A binder for this site on the MmcQ/YjbR family DNA-binding protein of Bifidobacterium magnum has to cover aromatic side chains, many of them on loops, while accommodating the lysines, arginines and histidines among them. The problem is to bury the rings without leaving their polar neighbours short of partners.

The target sequence was: MQPHFDTVSNMTTHTATRNGIIEYIGEHYSVDPEYLWKKYPDYAVFRHADNRKWFAIVMTVTAQQLHIAPDSIAGESVDIIDVKCDPDVNAALQGQPGFLPGYHMNHKNWITIMLDGRVPDEQIFELIDTSYDLTRR

The starting minibinder, 68 residues long, was: MREIVERLLGYLRRMLETGDEKYFDYFGDRYQDNAGKFPPEIDRFLAEAQLAAWEEFERQQARARARR

Here is the predicted structure of the unmutated complex.
């Protein structure tokens, strides 16, 4: 006999997922994702409506692309987000679980955050808000 | 417009020619400074070029590491 609800599984689910982030940005900033890459049609870019600067990019990549797994575990998917980040804060976060150098972005000004739950949801949303503010001009 | 696009592509080319990641940073800064100024097809082309160049750069770095 299994409970009707996914409540138990939802208690292990966090809100800063790909879909949760898309929803958050749409609700808070009225920005919908843009998909720019034919080879990676699910890479979602979020940019300001006025100045068109990028402030977040949500991607599904492999652990190999992030250099966090040996080639023998090729193909395992990892959801990530890139956000613009103050270089000093970025440097301080490097080395903490779930933070990586900005994937295919400037490593000083951008940080990659894994969306697998190891970084608290609140921290992820705060970093998105900060990136939005940093790119407002 | 042509001059800005050529400069951006030149940074990516220079990164691949020299193996120096700083040129990728120059690309990123200049692209963001000009965000919104590119026609949509050019904007998409630049985004594709950026990612493709990064992937090639990563392959070059992996090959160099394996030769050691």
């Amino acid at each position: 006999m299994q409970p009707h609800f996914d409540t138990v599984s939802n208690m292990t689910t966090h809100t800063a997922t790909r879909n949760g982030i898309i929803e958050y940005i749409g609700e808070h900033y009225s920005v919908d994702p843009e998909y720019l890459w034919k080879k990676y049609p699910d890479y979602a870019v979020f940019r300001h409506a006025d100045n068109r600067k990028w402030f977040a990019i949500v991607m599904t990549v492999t652990a190999q692309q992030l250099h966090i797994a040996p080639d023998s575990i090729a193909g395992e998917s990892v959801d990530i987000i890139d956000v613009k980040c103050d270089p000093d804060v970025n440097a301080a976060l490097q080395g903490q679980p779930g933070f990586l150098p900005g994937y295919h972005m400037n490593h000083k000004n951008w940080i990659t955050i894994m969306l697998d739950g190891r970084v608290p949801d609140e921290q992820i949303f705060e970093l998105i808000d900060t990136s939005y503010d940093l790119t407002r001009r | 417009m042509r001059e800005i696009v050529e400069r951006l592509l030149g940074y990516l080319r220079r990164m691949l020619e020299t193996g120096d990641e700083k040129y990728f940073d120059y690309f990123g800064d200049r692209y963001q400074d000009n965000a919104g100024k590119f026609p949509p097809e050019i904007d998409r082309f630049l985004a594709e070029a950026q990612l493709a160049a990064w992937e090639e750069f990563e392959r070059q770095q992996a090959r160099a590491r394996a030769r050691r």

All structures here were predicted, and every outcome was computed from them rather than measured. Each candidate was made from the best design so far, the incumbent. Replacements always refer to the binder, which met the target with its second and third helices.

The first candidate combined Ala35Tyr and Ala47Asn. Ala35 had rested against target Arg52 and Lys53, and Ala47 against target Leu36, Trp37 and Trp54. The pair was predicted to bind far worse and was dropped. No reliable pose emerged, so crowding by the larger side chains is only a plausible guess.

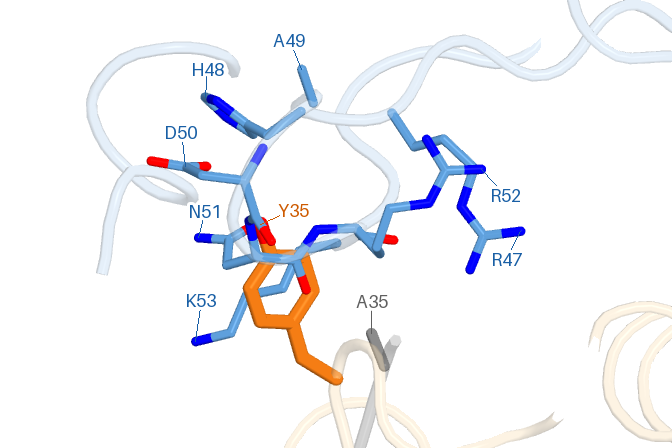
Ala35Tyr is overlaid on the earlier pose near target Arg52 and Lys53, with the old side chain gray, the new one orange and target residues blue. Each close-up shows one of several predicted models, with close polar atoms joined by dashes; a bond that most other predictions lack is treated as absent in the text.

Next came Glu21Lys and Glu48His. Glu21 had hydrogen-bonded to target His107, and Glu48 had leaned on target Trp37. Predicted binding was about unchanged, so the incumbent stayed. Lys21 lay against His107, while His48 kept the Trp37 contact and bonded to the target's Leu36 backbone, suggesting an even exchange.

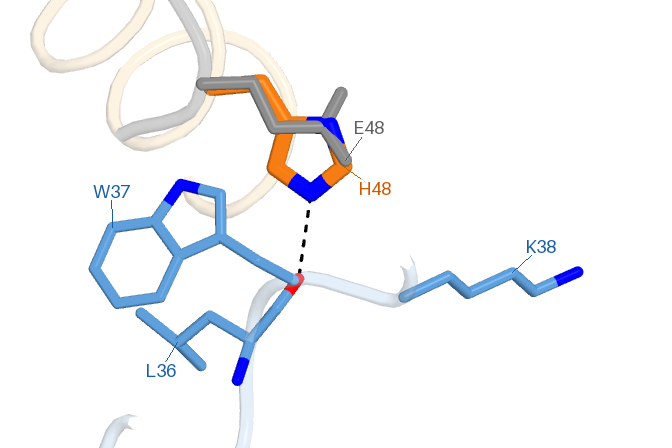
Glu48His is shown beside target Leu36, Trp37 and Lys38.

Asp43Ala and Leu51Val changed helix 3, where Asp43 had formed a salt bridge with target Arg47 and Leu51 had touched target Trp37, Tyr40, Tyr43 and His104. The calculation disfavored this candidate. The bridge vanished and valine reached only Trp37 and Tyr40, so lost charge pairing or thinner aromatic coverage could explain its rejection.

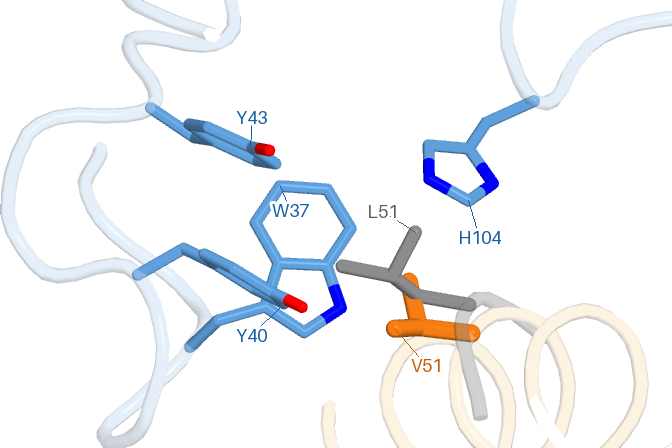
Leu51Val is shown among target Trp37, Tyr40, Tyr43 and His104.

Glu21Arg and Gly36Glu altered helix 2. Glu21 had bonded to target His107, while Gly36 had only grazed target Arg47, Asn51 and Arg52. This candidate was predicted to bind better and became the incumbent. Arg21 bonded to His107 and the target's Met105 backbone, while Glu36 lay against Asn51 and Arg52 and made a backbone-to-backbone hydrogen bond with Asn51. Either grip on a loop may have helped.

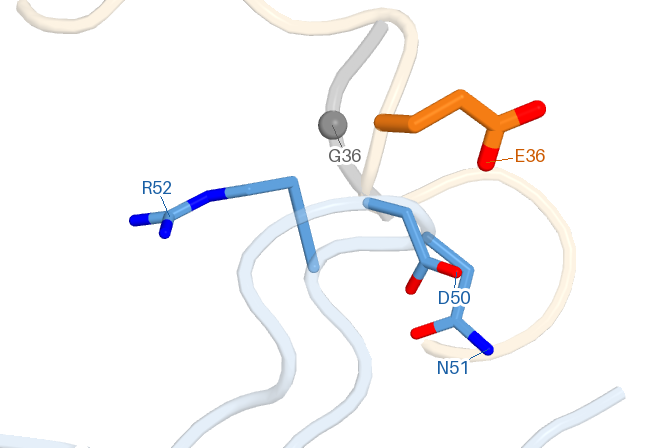
Gly36Glu is shown with target Asp50, Asn51 and Arg52.

Phe24Asn and Gln32Tyr followed. Phe24 had touched target His104, and Gln32 had lain against target Lys53 and Trp54, bonding to the latter's backbone. The pair was predicted to destabilize the complex greatly and was discarded. Asn24 bonded to the His104 backbone, and Tyr32 contacted target Trp54 and Met105 without glutamine's backbone bond. Binder Tyr31 also lost its bonds to target Arg47 and Trp54, suggesting a disrupted polar network.

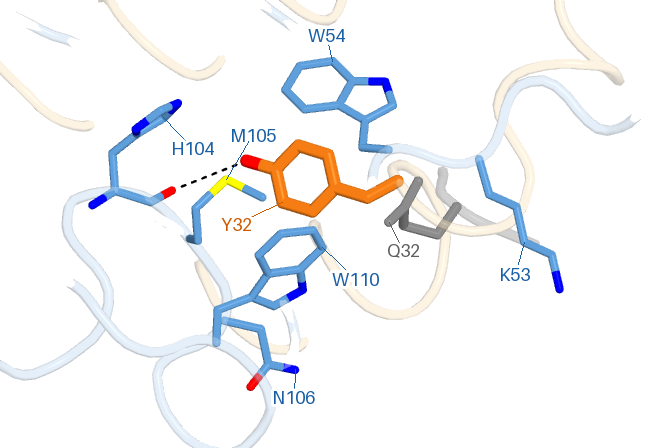
Gln32Tyr is shown near target Lys53, Trp54 and Met105.

Asp20Asn changed a loop residue with no lasting target contact, and Gln50Arg changed one that had just brushed target Trp54 and His104. Together they were computed to be favorable and were carried forward. Asn20 stayed uninvolved, while Arg50 settled against target Trp54. Arginine's long chain and flat charged end suit an indole ring, although its effect was not isolated.

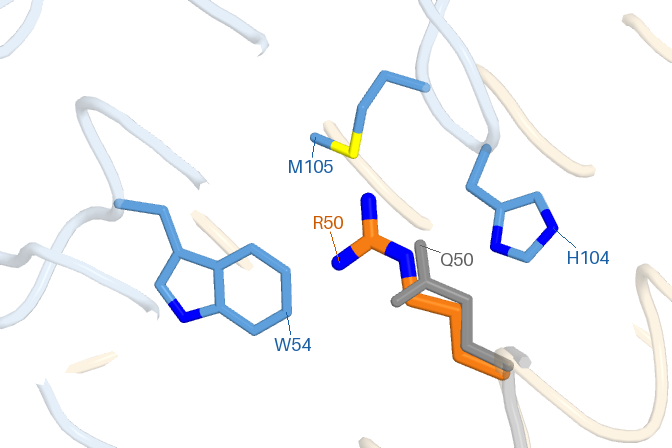
Gln50Arg is shown with target Trp54, His104 and Met105.

Another candidate paired Arg21Glu with Glu48Ala. Arg21 had bonded to target Met105 and His107, and Glu48 had touched target Trp37 and bonded to the Lys38 backbone. It was predicted to bind worse and was set aside. Glu21 hardly reached His107 and Ala48 hardly reached Trp37, so either loss might have mattered.

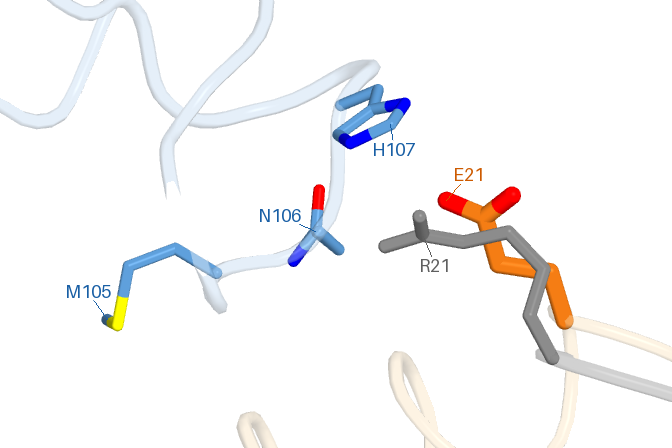
Arg21Glu is shown beside target Met105, Asn106 and His107.

Tyr31His came with Glu55Asn. Tyr31 had hydrogen-bonded to target Arg47 and Trp54, while Glu55 had paired with target Lys39 and bonded to Tyr40. The result was computed to be unfavorable, leaving the incumbent in place. His31 still touched target Trp54 but lacked the hydrogen bonds, and Asn55 kept only the Tyr40 bond. Reach and charge were probably what was missing.

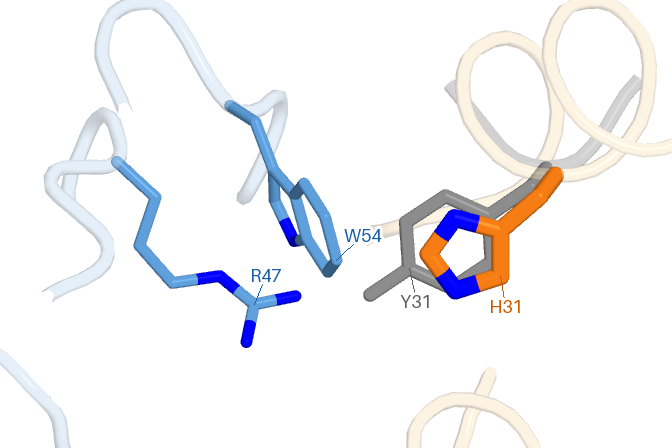
Tyr31His is shown with target Arg47 and Trp54.

Asp43Glu and Arg50Val changed the partners of target Arg47 and Trp54, respectively. The calculation strongly disfavored them, and neither was kept. Glu43 retained the salt bridge but approached the like charge of target Glu34, Val50 made no consistent contact, and binder Tyr31 lost its hydrogen bonds. Repulsion and lost packing may have compounded each other.

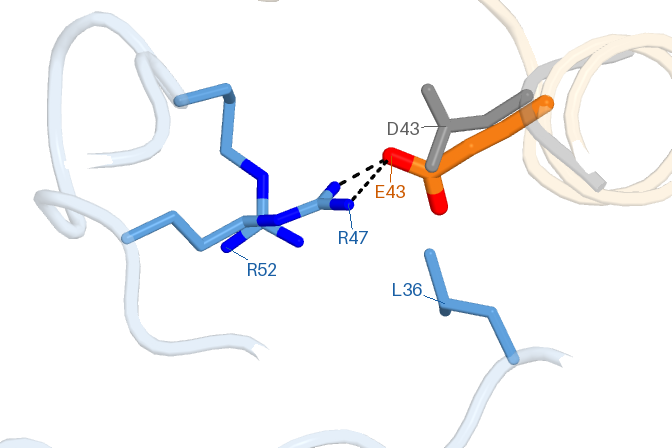
Asp43Glu is shown near target Leu36, Arg47 and Arg52.

Phe24Gly and Glu58Asp replaced a ring lying against target His104 and a carboxylate bonded to target His67. This candidate was predicted to stabilize the complex and became the incumbent. Gly24 had no regular partner, Asp58 bonded to His104, and binder Arg65 gained a salt bridge with target Asp71. Removing the ring may have opened His104 to the shorter acid, but the contributions could not be separated.

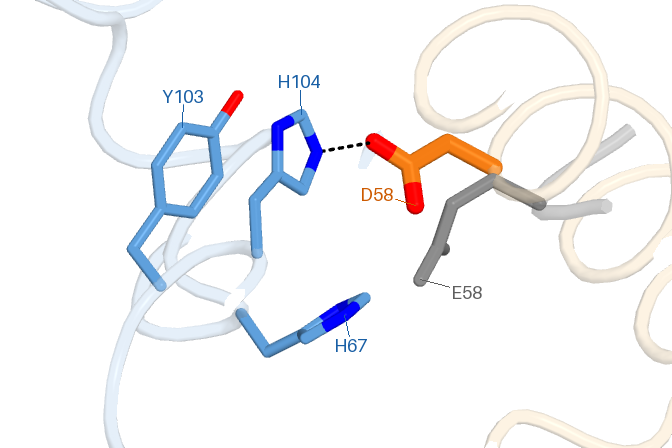
Glu58Asp is shown with target His67, Tyr103 and His104.

Leu51Met and Asp58Phe were then tried. Leu51 had sat against target Trp37 and Tyr40, and Asp58 had bonded to target His104. The candidate was predicted to bind worse and was dropped. Met51 additionally reached target Tyr43, and Phe58 touched target His67 and His104. The extra packing perhaps failed to repay the lost hydrogen bond or methionine's greater flexibility.

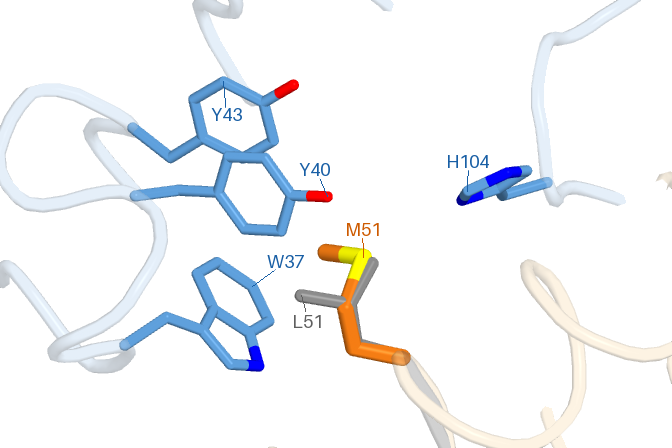
Leu51Met is shown among target Trp37, Tyr40 and Tyr43.

Ala35Ser and Arg50Gln changed residues resting on target Arg52 and Trp54, respectively. They were computed to be unfavorable and were not retained. Ser35 bonded to the Arg52 backbone, but Gln50 only skimmed target Trp37 and Trp54, and binder Tyr31 lost its bond to the latter. A looser hold on that tryptophan was a likely cost.

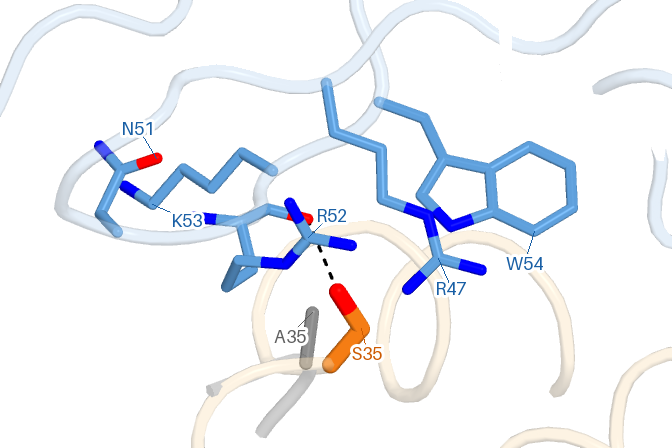
Ala35Ser is shown beside target Asn51, Arg52 and Lys53.

Arg21Lys was combined with Gln32Tyr. Arg21 had bonded to target Met105 and His107, and Gln32 to the target's Trp54 backbone. The calculation disfavored the pair, so the incumbent stood. Lys21 kept the Met105 bond but merely touched His107, while Tyr32 lay against target Trp54 and Trp110. As before, ring packing seemed a poor substitute for glutamine's hydrogen bond, though tyrosine was never tried alone.

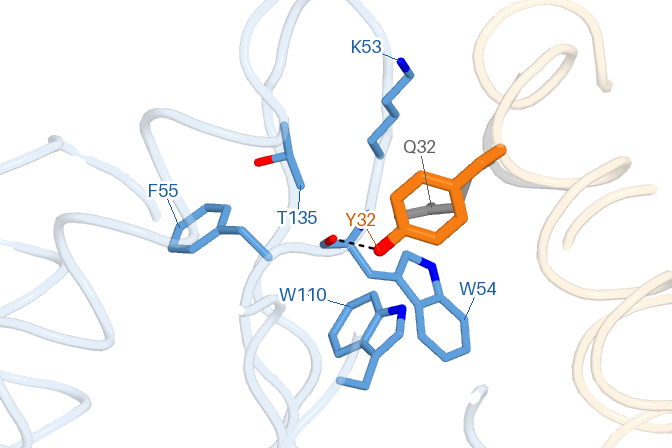
Gln32Tyr is shown near target Lys53, Trp54 and Trp110.

Arg21Glu returned alongside Trp54Met. Arg21 had engaged target Met105 and His107, and the binder's own Trp54 had touched target His104. The computed effect was roughly neutral, and neither was adopted. Glu21 bonded to His107 and Met54 maintained the His104 contact, which may have been enough to compensate.

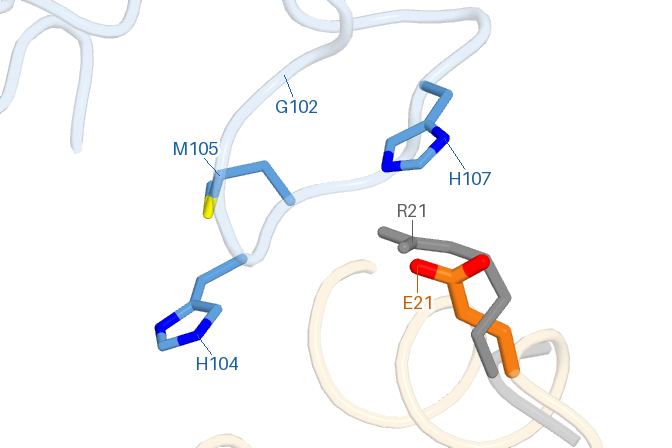
Arg21Glu is shown with target His104, Met105 and His107.

Asp25Asn and Ala35Gly altered helix 2 residues lying against target Asn106 and Arg52, respectively. The candidate was predicted to bind far worse and was rejected. Asn25 kept its contact, but Gly35 scarcely met target Asn51 and Lys53, and the binder shifted. Despite new polar contacts elsewhere, binder Arg21 lost its hydrogen bonds and Tyr31 its bond to target Arg47. Alanine's methyl may have helped seat or stiffen the helix.

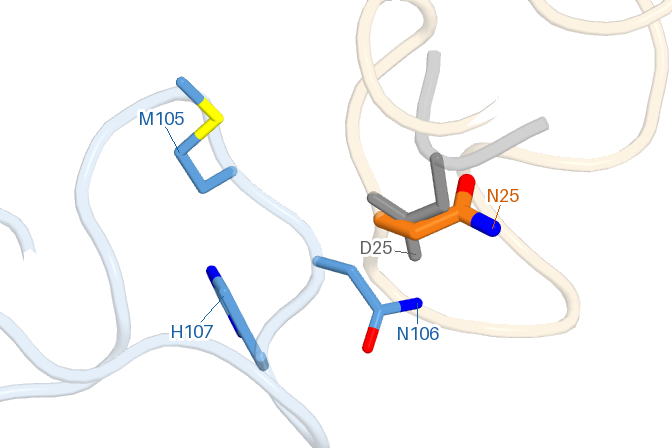
Asp25Asn is shown beside target Met105, Asn106 and His107.

Arg21Ala was paired with Asp29Phe. Arg21 had bonded to target Met105 and His107, whereas Asp29 had only brushed target Asn106. Predicted binding stayed about level, and the incumbent remained. Ala21 lost contact, Phe29 rested on Asn106, and binder Asp25 gained a bond to that same residue. These gains may have offset the loss, or Arg21 may have contributed little.

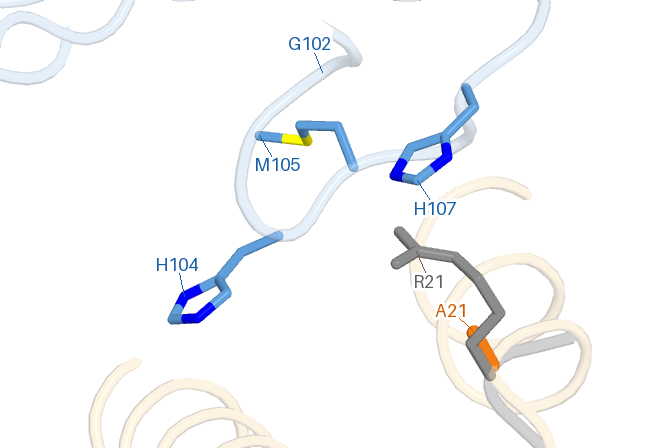
Arg21Ala is shown near target His104, Met105 and His107.

The best design overall carried Asp20Asn, Glu21Arg, Phe24Gly, Gly36Glu, Gln50Arg and Glu58Asp. It was predicted to bind far better than the start, with a confidently modelled interface.

Its sequence was: MREIVERLLGYLRRMLETGNRKYGDYFGDRYQDNAEKFPPEIDRFLAEARLAAWEEFDRQQARARARR

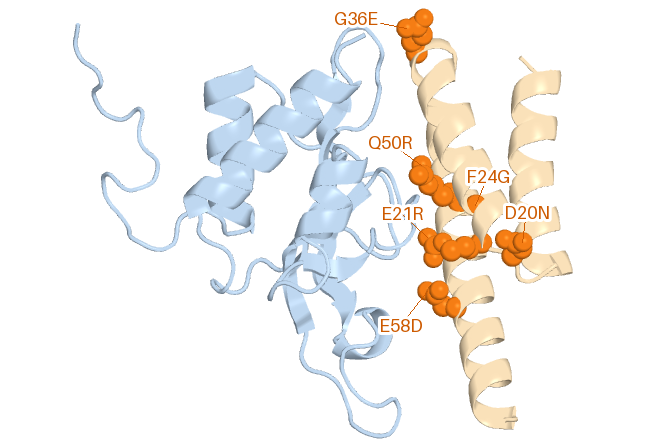
The final complex is shown with the target pale blue, the binder pale orange and side chains that differ from the start as orange spheres.

Because replacements came in pairs, preferences at single positions remain inferences. The predictions favored surrounding target Trp54 with binder Tyr31, Gln32 and Arg50, combining hydrogen bonds with packing. Around target Trp37, Lys39 and Tyr40, they favored a small Ala47, a hydrophobic Leu51 and an acidic Glu55. They also favored binder Ala35 and Glu36 against the target's Asn51–Arg52 loop, and short acids at binder positions 43 and 58 facing target Arg47 and His104, the latter acid together with Gly24. Binder position 21 appeared comparatively tolerant.

The changes to avoid, on these predictions, were those found in disfavored candidates: altering the alanines at 35 and 47, putting tyrosine at 32, shortening 31, 50 or 55, exchanging leucine at 51, lengthening or removing the acid at 43, and placing a hydrophobic ring at 58.